User: The target is a bacterial DUF1016 N-terminal domain-containing protein: MKKDDITALYTPDFIQEIKRIVTNARQKAYAAINSAMVEAYWQMGKRIVEQEQQGKDRADYGSQLLKSLSKELTAEFGKGFPVNSLYYFRQFYLAFPEKLPTAWGILTCHITSVC

The starting nanobody, numbered sequentially along its chain: QVQLVESGGGLVQSGDSLRLSCTASGRSIIGYLTGWYRQAPGKRRELVADIFLFDMTHYADSVKGRFTISRDNTKDTVYLQMNSLKPEDTAVYYCNALAPLLGEEYWGKGTQVTVSS

In silico complex, binder last:
């Protein structure tokens, strides 16, 4: 005769529901972190472009700006801000100069490849 | 916590094509700046191509028009299609993933590409 473990504590459905709640909460937290990072990239790009426009020099100002900014950010925050990344932040803003692309549909499409 | 594994390297002849793959395991690298670097004997490691959000890409001048970077986020995989290969493309090719804001950076072990004349 097999014993019925369901009467001891709980059903398998209970465990699956708890696991689903944890999984959903983790996904929401991850999505919020990614959204904050994407917003930061866009805002940094915007300020970089605005600063370039305020420069009186030719295009050399822009490259010197990114090089100097990379040094400052690296000194304070460590690696993660090479000139190449700052260039991409700049390009990100230039691709969407009218408004921050905060719509979940656009961000989710690019993050998940589901469009 | 993230492991990058390259594949697709080998010995080919001048003018041939080759496709490299880099697959991430552990944690997803969606949103990372990912790409390919190469290092030939006696030379410094150099950027070949990278790809960022919204499929923004950048290529070294020496490979522009011949190499194409792409990715499949559902597989956490980045590809480098290398066409019209030349002997000077001979190098170890490394996959890299960087989370700029967080400063997390990962390197693969590399895959050898050898182009004979």
């Amino acid at each position: 005769m097999k014993k019925d473990d369901i009467t001891a504590l709980y059903t398998p459905d209970f465990i699956q529901e708890i696991k689903r709640i944890v999984t959903n909460a983790r996904q929401k937290a991850y999505a919020a972190i990614n959204s904050a990072m994407v917003e930061a990239y866009w805002q940094m790009g915007k300020r970089i472009v605005e600063q370039e426009q305020q420069g009186k020099d030719r295009a050399d100002y822009g490259s010197q700006l990114l090089k100097s900014l990379s040094k400052e950010l690296t000194a304070e925050f460590g690696k993660g801000f090479p000139v190449n990344s700052l260039y991409y932040f700049r390009q990100f803003y230039l691709a969407f100069p009218e408004k921050l692309p905060t719509a979940w549909g656009i961000l989710t499409c690019h993050i998940t490849s589901v469009c | 916590q993230v492991q990058l594994v390259e594949s697709g390297g080998g010995l080919v002849q001048s003018g041939d094509s080759l496709r490299l793959s880099c697959t991430a395991s552990g944690r997803s690298i969606i949103g990372y700046l990912t790409g390919w670097y190469r290092q030939a004997p006696g030379k410094r490691r150099e950027l070949v191509a990278d790809i960022f959000l919204f499929d923004m890409t950048h290529y070294a001048d020496s490979v522009k028009g011949r190499f194409t970077i792409s990715r499949d986020n559902t597989k956490d995989t980045v590809y480098l299609q290398m066409n019209s290969l030349k002997p000077e493309d001979t190098a170890v090719y490394y996959c890299n993933a960087l989370a700029p804001l967080l400063g997390e950076e990962y390197w693969g072990k590399g895959t050898q590409v050898t182009v004979s004349s």

Nothing here has been made or tested, so all structures and binding effects are predictions.

Does Thr57Arg/Leu101Pro, in CDR2 and CDR3, improve predicted binding? Neither original residue has reliable contacts, since the starting design's placement on the target is uncertain.

Expert: No, it makes predicted binding worse. The placement stays uncertain, so no contacts explain the drop. The starting sequence remains the working design.

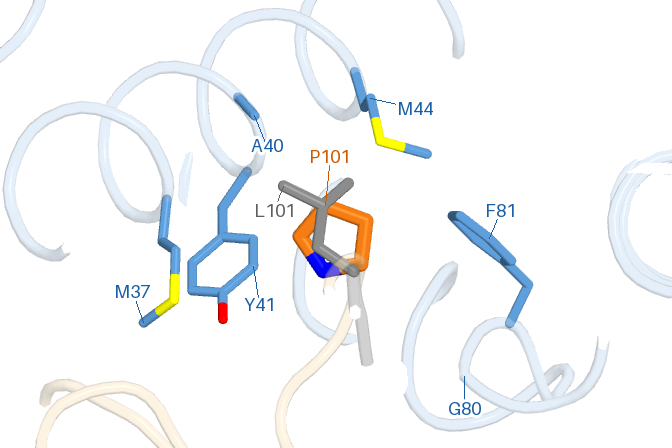
Leu101Pro near target Met37, Ala40 and Tyr41, with old side chains gray, new ones orange and target residues blue. Throughout, dashed lines are the polar contacts of just the one model drawn; the text counts only contacts that most of the models share.

User: Characterise the effect of Ile51Ala/Leu53Tyr/Glu105Gln, at two CDR2 positions and one in CDR3, all without known partners.

Expert: Unfavourable: predicted binding suffers. The nanobody still has no settled position, and the three edits cannot be judged separately.

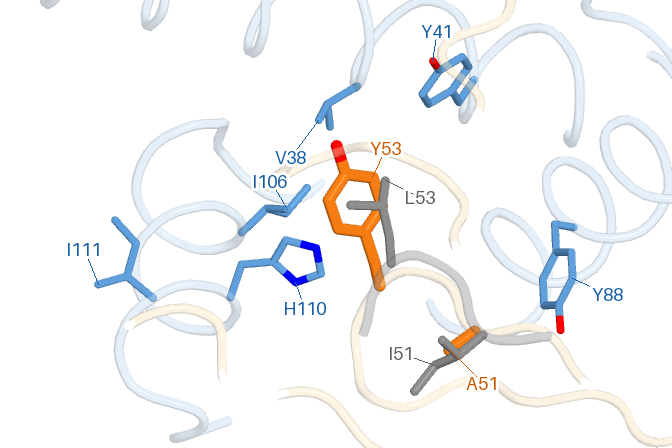
Ile51Ala/Leu53Tyr near target Val38, Tyr41, Tyr88 and Ile106.

User: Would Met56Tyr, at another CDR2 residue with undefined contacts, make a stronger or weaker candidate?

Expert: Weaker, the prediction suggests. A rigid ring replaces a flexible chain, but without a dependable model of the complex the cause is unclear.

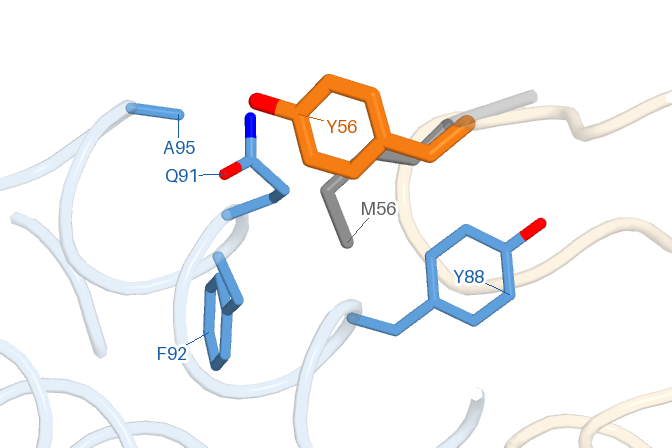
Met56Tyr near target Tyr88, Gln91 and Phe92.

User: Does Pro100Arg help? This CDR3 proline has no established partners either.

Expert: No, computed binding worsens. Arginine adds charge and frees the backbone, though the complex remains too uncertain to show whether either matters.

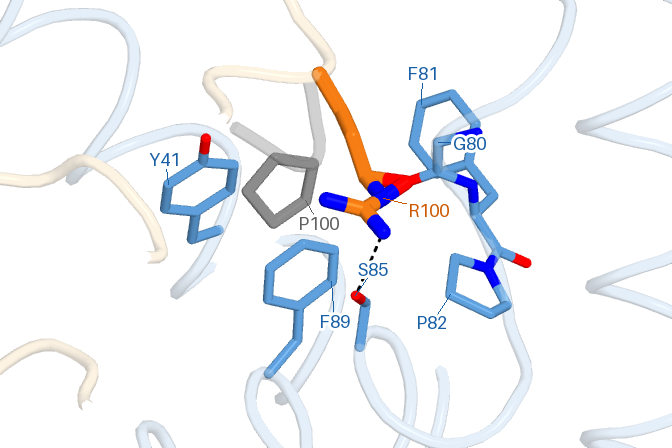
Pro100Arg near target Tyr41, Gly80 and Phe81.

User: What is the effect of Ile30Trp/Leu33Ile, at two CDR1 residues whose contacts are also undefined?

Expert: Highly favourable: predicted binding improves greatly, and this becomes the working design. The nanobody now takes a well-defined position. Its Trp30 lies against target Asn34, Ser35, Val38, Leu107 and His110, with a backbone hydrogen bond to Asn34, while its Ile33 meets target Ser85 and Tyr88. The broad indole may anchor the loop, but neither edit is isolated, so the credit belongs to the pair.

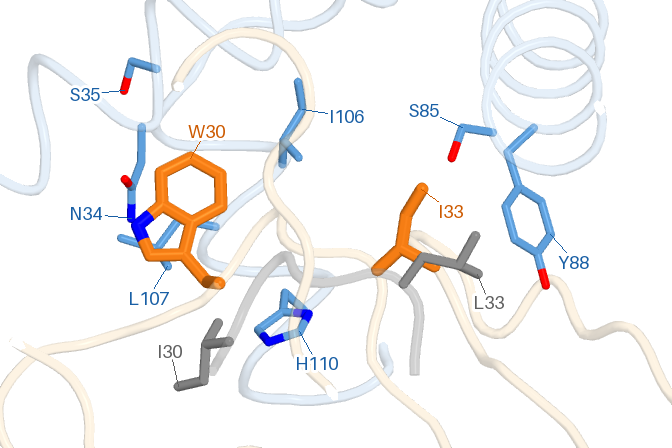
Ile30Trp/Leu33Ile near target Asn34, Ser35, Tyr88 and Leu107.

User: Would Ser28Lys/Asp50Arg/His58Phe be stronger or weaker? Ser28 in CDR1 grazes target Asn34. In CDR2, Asp50 hydrogen-bonds to target Asn84 and Tyr88, and His58 touches Asn84 and makes a backbone hydrogen bond to Tyr88.

Expert: Much weaker, by prediction. The nanobody loses its defined position. Replacing a short, acidic hydrogen-bonding group with long, positive arginine could disrupt that polar cluster, although the other edits may contribute.

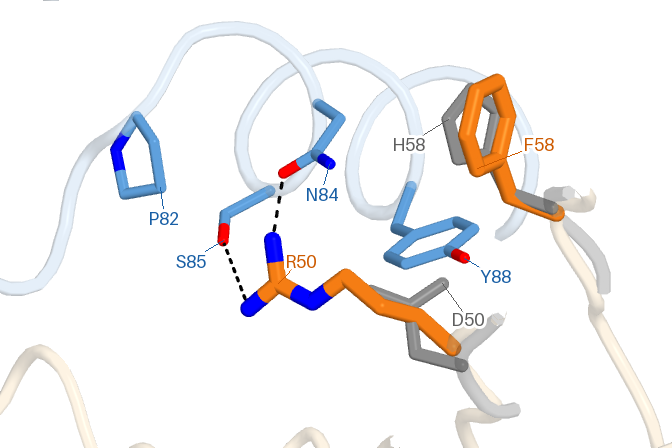
Asp50Arg/His58Phe near target Asn84, Ser85 and Tyr88.

User: Does Ala99Glu improve things? This CDR3 alanine only brushes target Met37 and Tyr41.

Expert: No, modelled binding gets worse. Glu99 rests against target Met37 and hydrogen-bonds to Tyr41, but CDR1 pays for it. The nanobody's Trp30 loses its bond to Asn34 and its contact with Ser35, and its Tyr32 leaves Met37. A larger, charged residue here probably displaces its neighbours, costing more than the new bond returns.

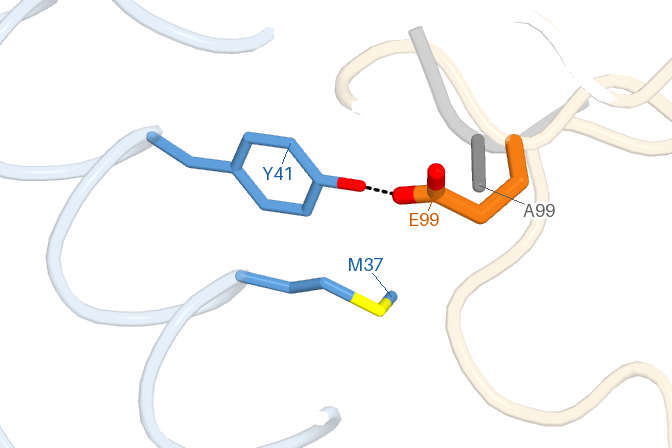
Ala99Glu beside target Met37 and Tyr41.

User: Characterise Tyr32Leu/Phe52Met/Ala99Ser. Tyr32 in CDR1 contacts target Met37, Phe52 in CDR2 sits against target Tyr41, Tyr88 and Phe89, and Ala99 makes the same light contacts.

Expert: Very unfavourable: predicted binding falls sharply, and the placement becomes unreliable. Two aromatic rings disappear at once. Methionine may be a poor substitute among three target rings, but that edit is not isolated.

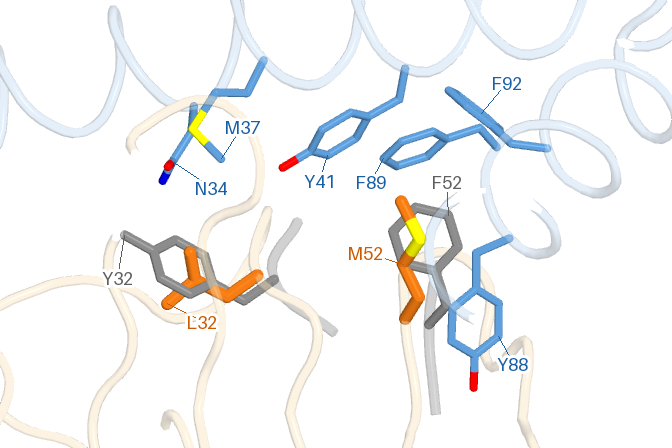
Tyr32Leu/Phe52Met near target Met37, Tyr41, Tyr88 and Phe89.

User: Would Met56Arg be a stronger or weaker candidate? In the working design, Met56 lies along target Tyr88, Gln91 and Phe92.

Expert: Weaker, according to the prediction. Arg56 keeps target Tyr88 and Gln91 but loses Phe92, and the nanobody's nearby Phe54 loses target Ile106. Since tyrosine also fared worse here, this spot seems to suit a side chain that is both nonpolar and flexible.

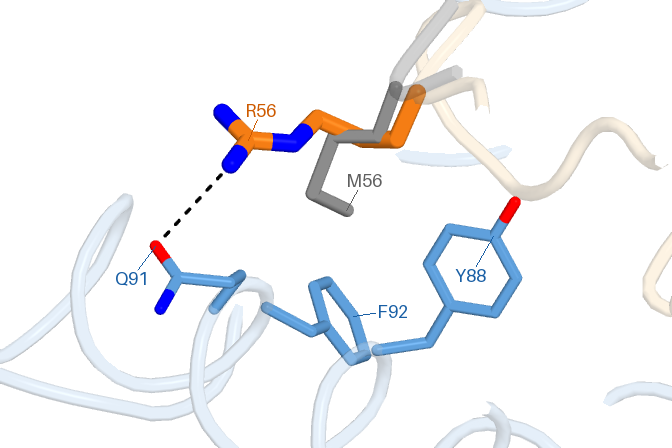
Met56Arg beside target Tyr88, Gln91 and Phe92.

User: Does Phe52Arg/Thr57Arg/Leu98Ile improve binding? Phe52 occupies the target's aromatic cluster, Thr57 skims target Tyr88, and Leu98 in CDR3 touches target Gly80 and Pro82.

Expert: No, predicted binding is far worse, with no trustworthy placement left. Burying a charge among aromatic rings is a plausible cause. Both designs that replace Phe52 fare badly, though each carries other edits.

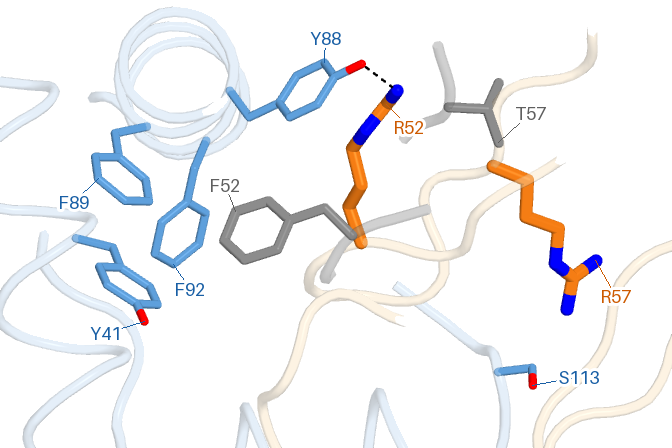
Phe52Arg/Thr57Arg near target Tyr41, Tyr88 and Phe89.

User: What about the effect of Phe54Leu/Ala99Asp/Pro100Met? Phe54 contacts target Phe92, Phe96, Ile106, Cys109 and Cys115. Ala99 sits lightly by target Met37 and Tyr41, and Pro100 meets target Tyr41, Gly80, Phe81 and Phe89.

Expert: Unfavourable: computed binding declines. Leu54 keeps only target Phe96, Asp99 touches Met37, and Met100 trades Phe81 for Ser85. The nanobody's Gly31 gains a backbone hydrogen bond to target Tyr41, but its Trp30 loses Ser35 and its Leu101 loses Ala40 and Tyr41. As with glutamate, an acid at position 99 may unsettle the surrounding packing, though the blame cannot be apportioned.

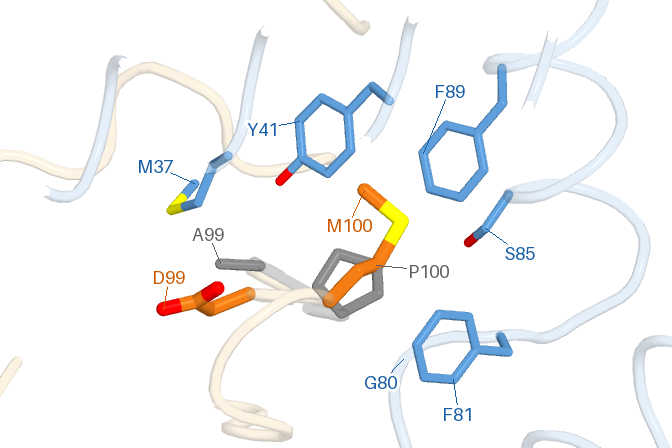
Ala99Asp/Pro100Met near target Met37, Tyr41, Phe81 and Phe89.

User: Would Arg27Leu be stronger or weaker? This CDR1 arginine leans on target Tyr30.

Expert: Weaker, it seems from the model. Leu27 finds no lasting partner and the nanobody shifts. Its His58 gains contacts with target Asn84, Tyr87 and Tyr88, while its Trp30 loses Asn34 and Ser35. Arginine's reach to the tyrosine ring may help hold CDR1 in place.

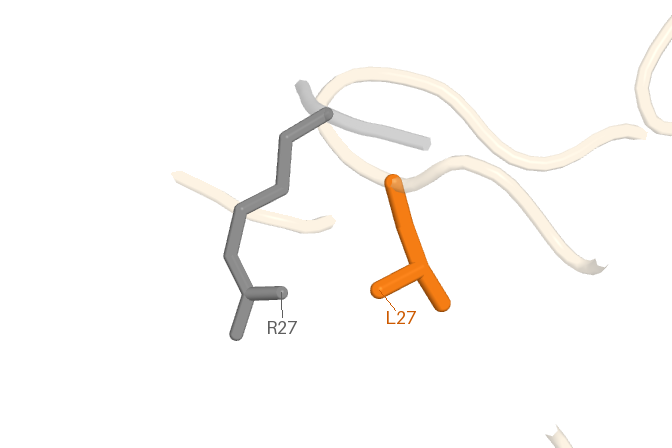
Arg27Leu, with the earlier nanobody overlaid on the variant and no target residue near enough to draw.

User: Does Ser28Met/Pro100Arg help? Ser28 has only a glancing contact with target Asn34, and Pro100 sits against target Tyr41, Gly80, Phe81 and Phe89.

Expert: No, predicted binding is worse. Met28 reaches target Gln27, Tyr30 and Ala31, and the backbones of the nanobody's Met28 and Gly31 bond to Asn34. Arg100 hydrogen-bonds to the backbone of target Gly80, and the nanobody's Leu101 gains Phe81. However, position 100 gives up Tyr41 and Phe89, while Trp30 loses Ser35 and its bond to Asn34. Every design replacing Pro100 has fared worse, suggesting that its compact, rigid ring suits this spot.

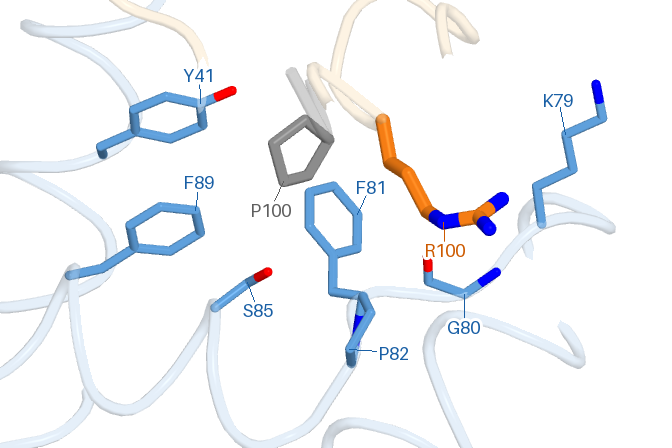
Pro100Arg near target Tyr41, Gly80, Phe81 and Phe89.

User: Characterise Arg27Met/Phe54Ser/Thr57Trp. Arg27 contacts target Tyr30, Phe54 fills the hydrophobic patch around target Phe92 and Ile106, and Thr57 just reaches target Tyr88.

Expert: Strongly unfavourable: modelled binding deteriorates greatly, and the nanobody can no longer be placed with confidence. Small, polar serine would leave that patch uncovered, although losing Arg27 or adding bulk at position 57 could also matter.

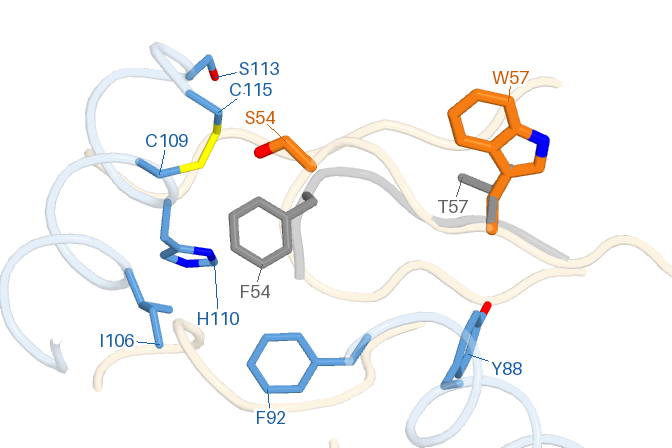
Phe54Ser/Thr57Trp overlaid on the working design's complex, near target Tyr88, Phe92, Ile106 and Cys109.

User: Would Tyr32Trp make a stronger or weaker candidate? Tyr32 rests on target Met37.

Expert: Stronger, the prediction indicates, and it becomes the working design. Trp32 hydrogen-bonds to target Asn34. The indole likely suits this position because it keeps an aromatic face while offering an NH to the asparagine. The leucine tried earlier offers neither.

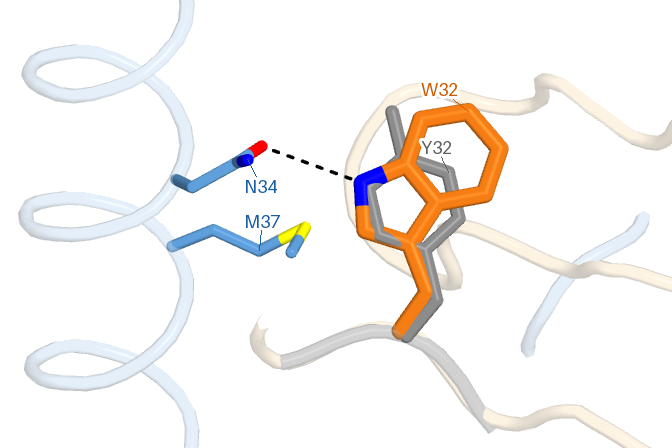
Tyr32Trp beside target Asn34 and Met37.

User: Does Thr57Trp/Ala99Trp improve binding? Both original residues make marginal contact, Thr57 with target Tyr88 and Ala99 with target Met37 and Tyr41.

Expert: No, predicted binding is much worse and the defined placement is lost. Light contact need not mean spare room, and either tryptophan could crowd the interface. Every design altering either position has fared worse, although Thr57 is never changed alone.

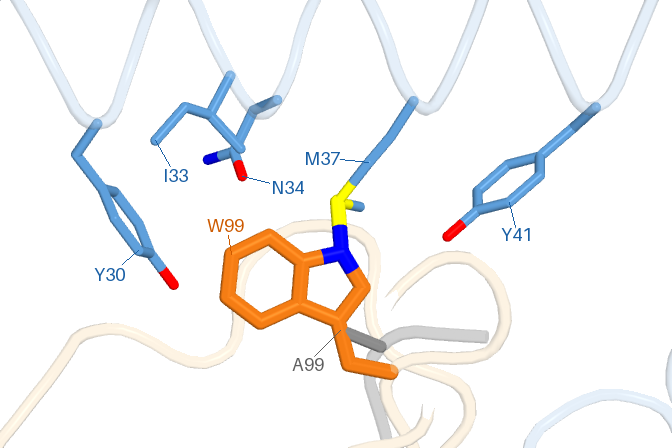
Ala99Trp near target Ile33, Asn34, Met37 and Tyr41.

User: What is the effect of Phe54Leu/Leu98Ala/Leu101Ile? Phe54 contacts target Phe92, Phe96, Ile106, Cys109 and Cys115, Leu98 touches target Gly80, and Leu101 meets target Met37, Ala40 and Tyr41.

Expert: Favourable: predicted binding improves, and all three edits enter the working design. Leu54 keeps its partners except Cys115 and adds a backbone-to-backbone hydrogen bond with target Ile111. Ala98 has no persistent contact, while Ile101 adds target Phe81. The nanobody's Asp55 gains target His110, and its Trp30 gains Ala103 while giving up packing with Asn34, Ser35 and Leu107. Reshaped hydrophobic side chains may let the loops seat better. No edit earns sole credit, and Phe54Leu also appeared in a design that fared worse, so its effect may depend on its neighbours.

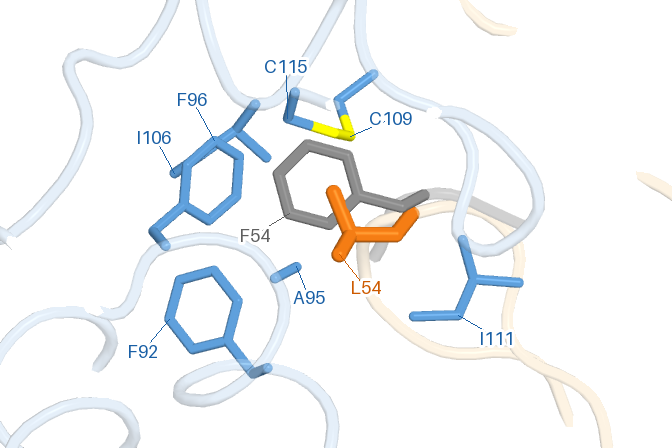
Phe54Leu near target Phe92, Phe96, Ile106, Cys109 and Ile111.

User: Which design is best overall, and what does this target want from a binder?

Expert: The best carries Ile30Trp/Tyr32Trp/Leu33Ile/Phe54Leu/Leu98Ala/Leu101Ile, with a confidently modelled interface and far better predicted binding than the start: QVQLVESGGGLVQSGDSLRLSCTASGRSIWGWITGWYRQAPGKRRELVADIFLLDMTHYADSVKGRFTISRDNTKDTVYLQMNSLKPEDTAVYYCNAAAPILGEEYWGKGTQVTVSS

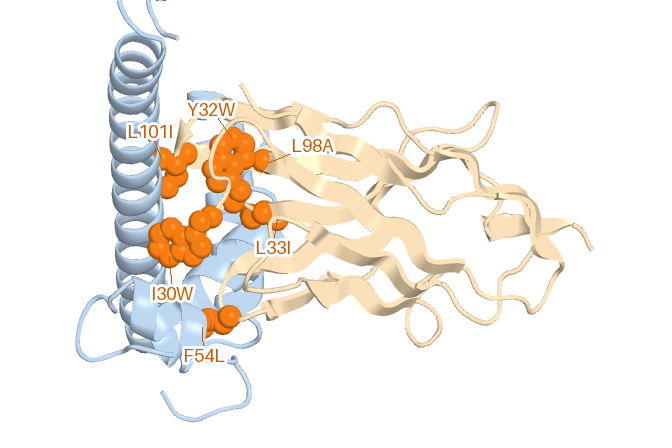
The final complex, with the target pale blue, the nanobody pale orange and side chains that differ from the start as orange spheres.

The predictions favour broad hydrophobic contact supported by hydrogen bonds to target Asn34, Asn84 and Tyr88. In CDR1, they favour tryptophans at positions 30 and 32, both bonding to Asn34, with Arg27 reaching target Tyr30 and the nanobody's Ile33 against Tyr88.

In CDR2, they favour aromatic Phe52 among target Tyr41, Tyr88 and Phe89, and nonpolar Leu53, Leu54 and Met56 around target Phe92. Polar Asp50 and His58 supply the bonds to Tyr88 and Asn84.

In CDR3, they favour small Ala99, compact Pro100 against target Gly80 and Phe81, and hydrophobic Ile101 and Leu102 over target Met37. The nanobody's Glu105 adds a salt bridge to target Lys79.

They disfavour arginine at positions 56 and 100, leucine at 27, and acidic or bulky residues at 99. On evidence from combined edits only, they also argue against replacing Asp50 or Phe52, putting serine at 54 or enlarging Thr57. A new contact is a poor bargain when it loosens the packing around it.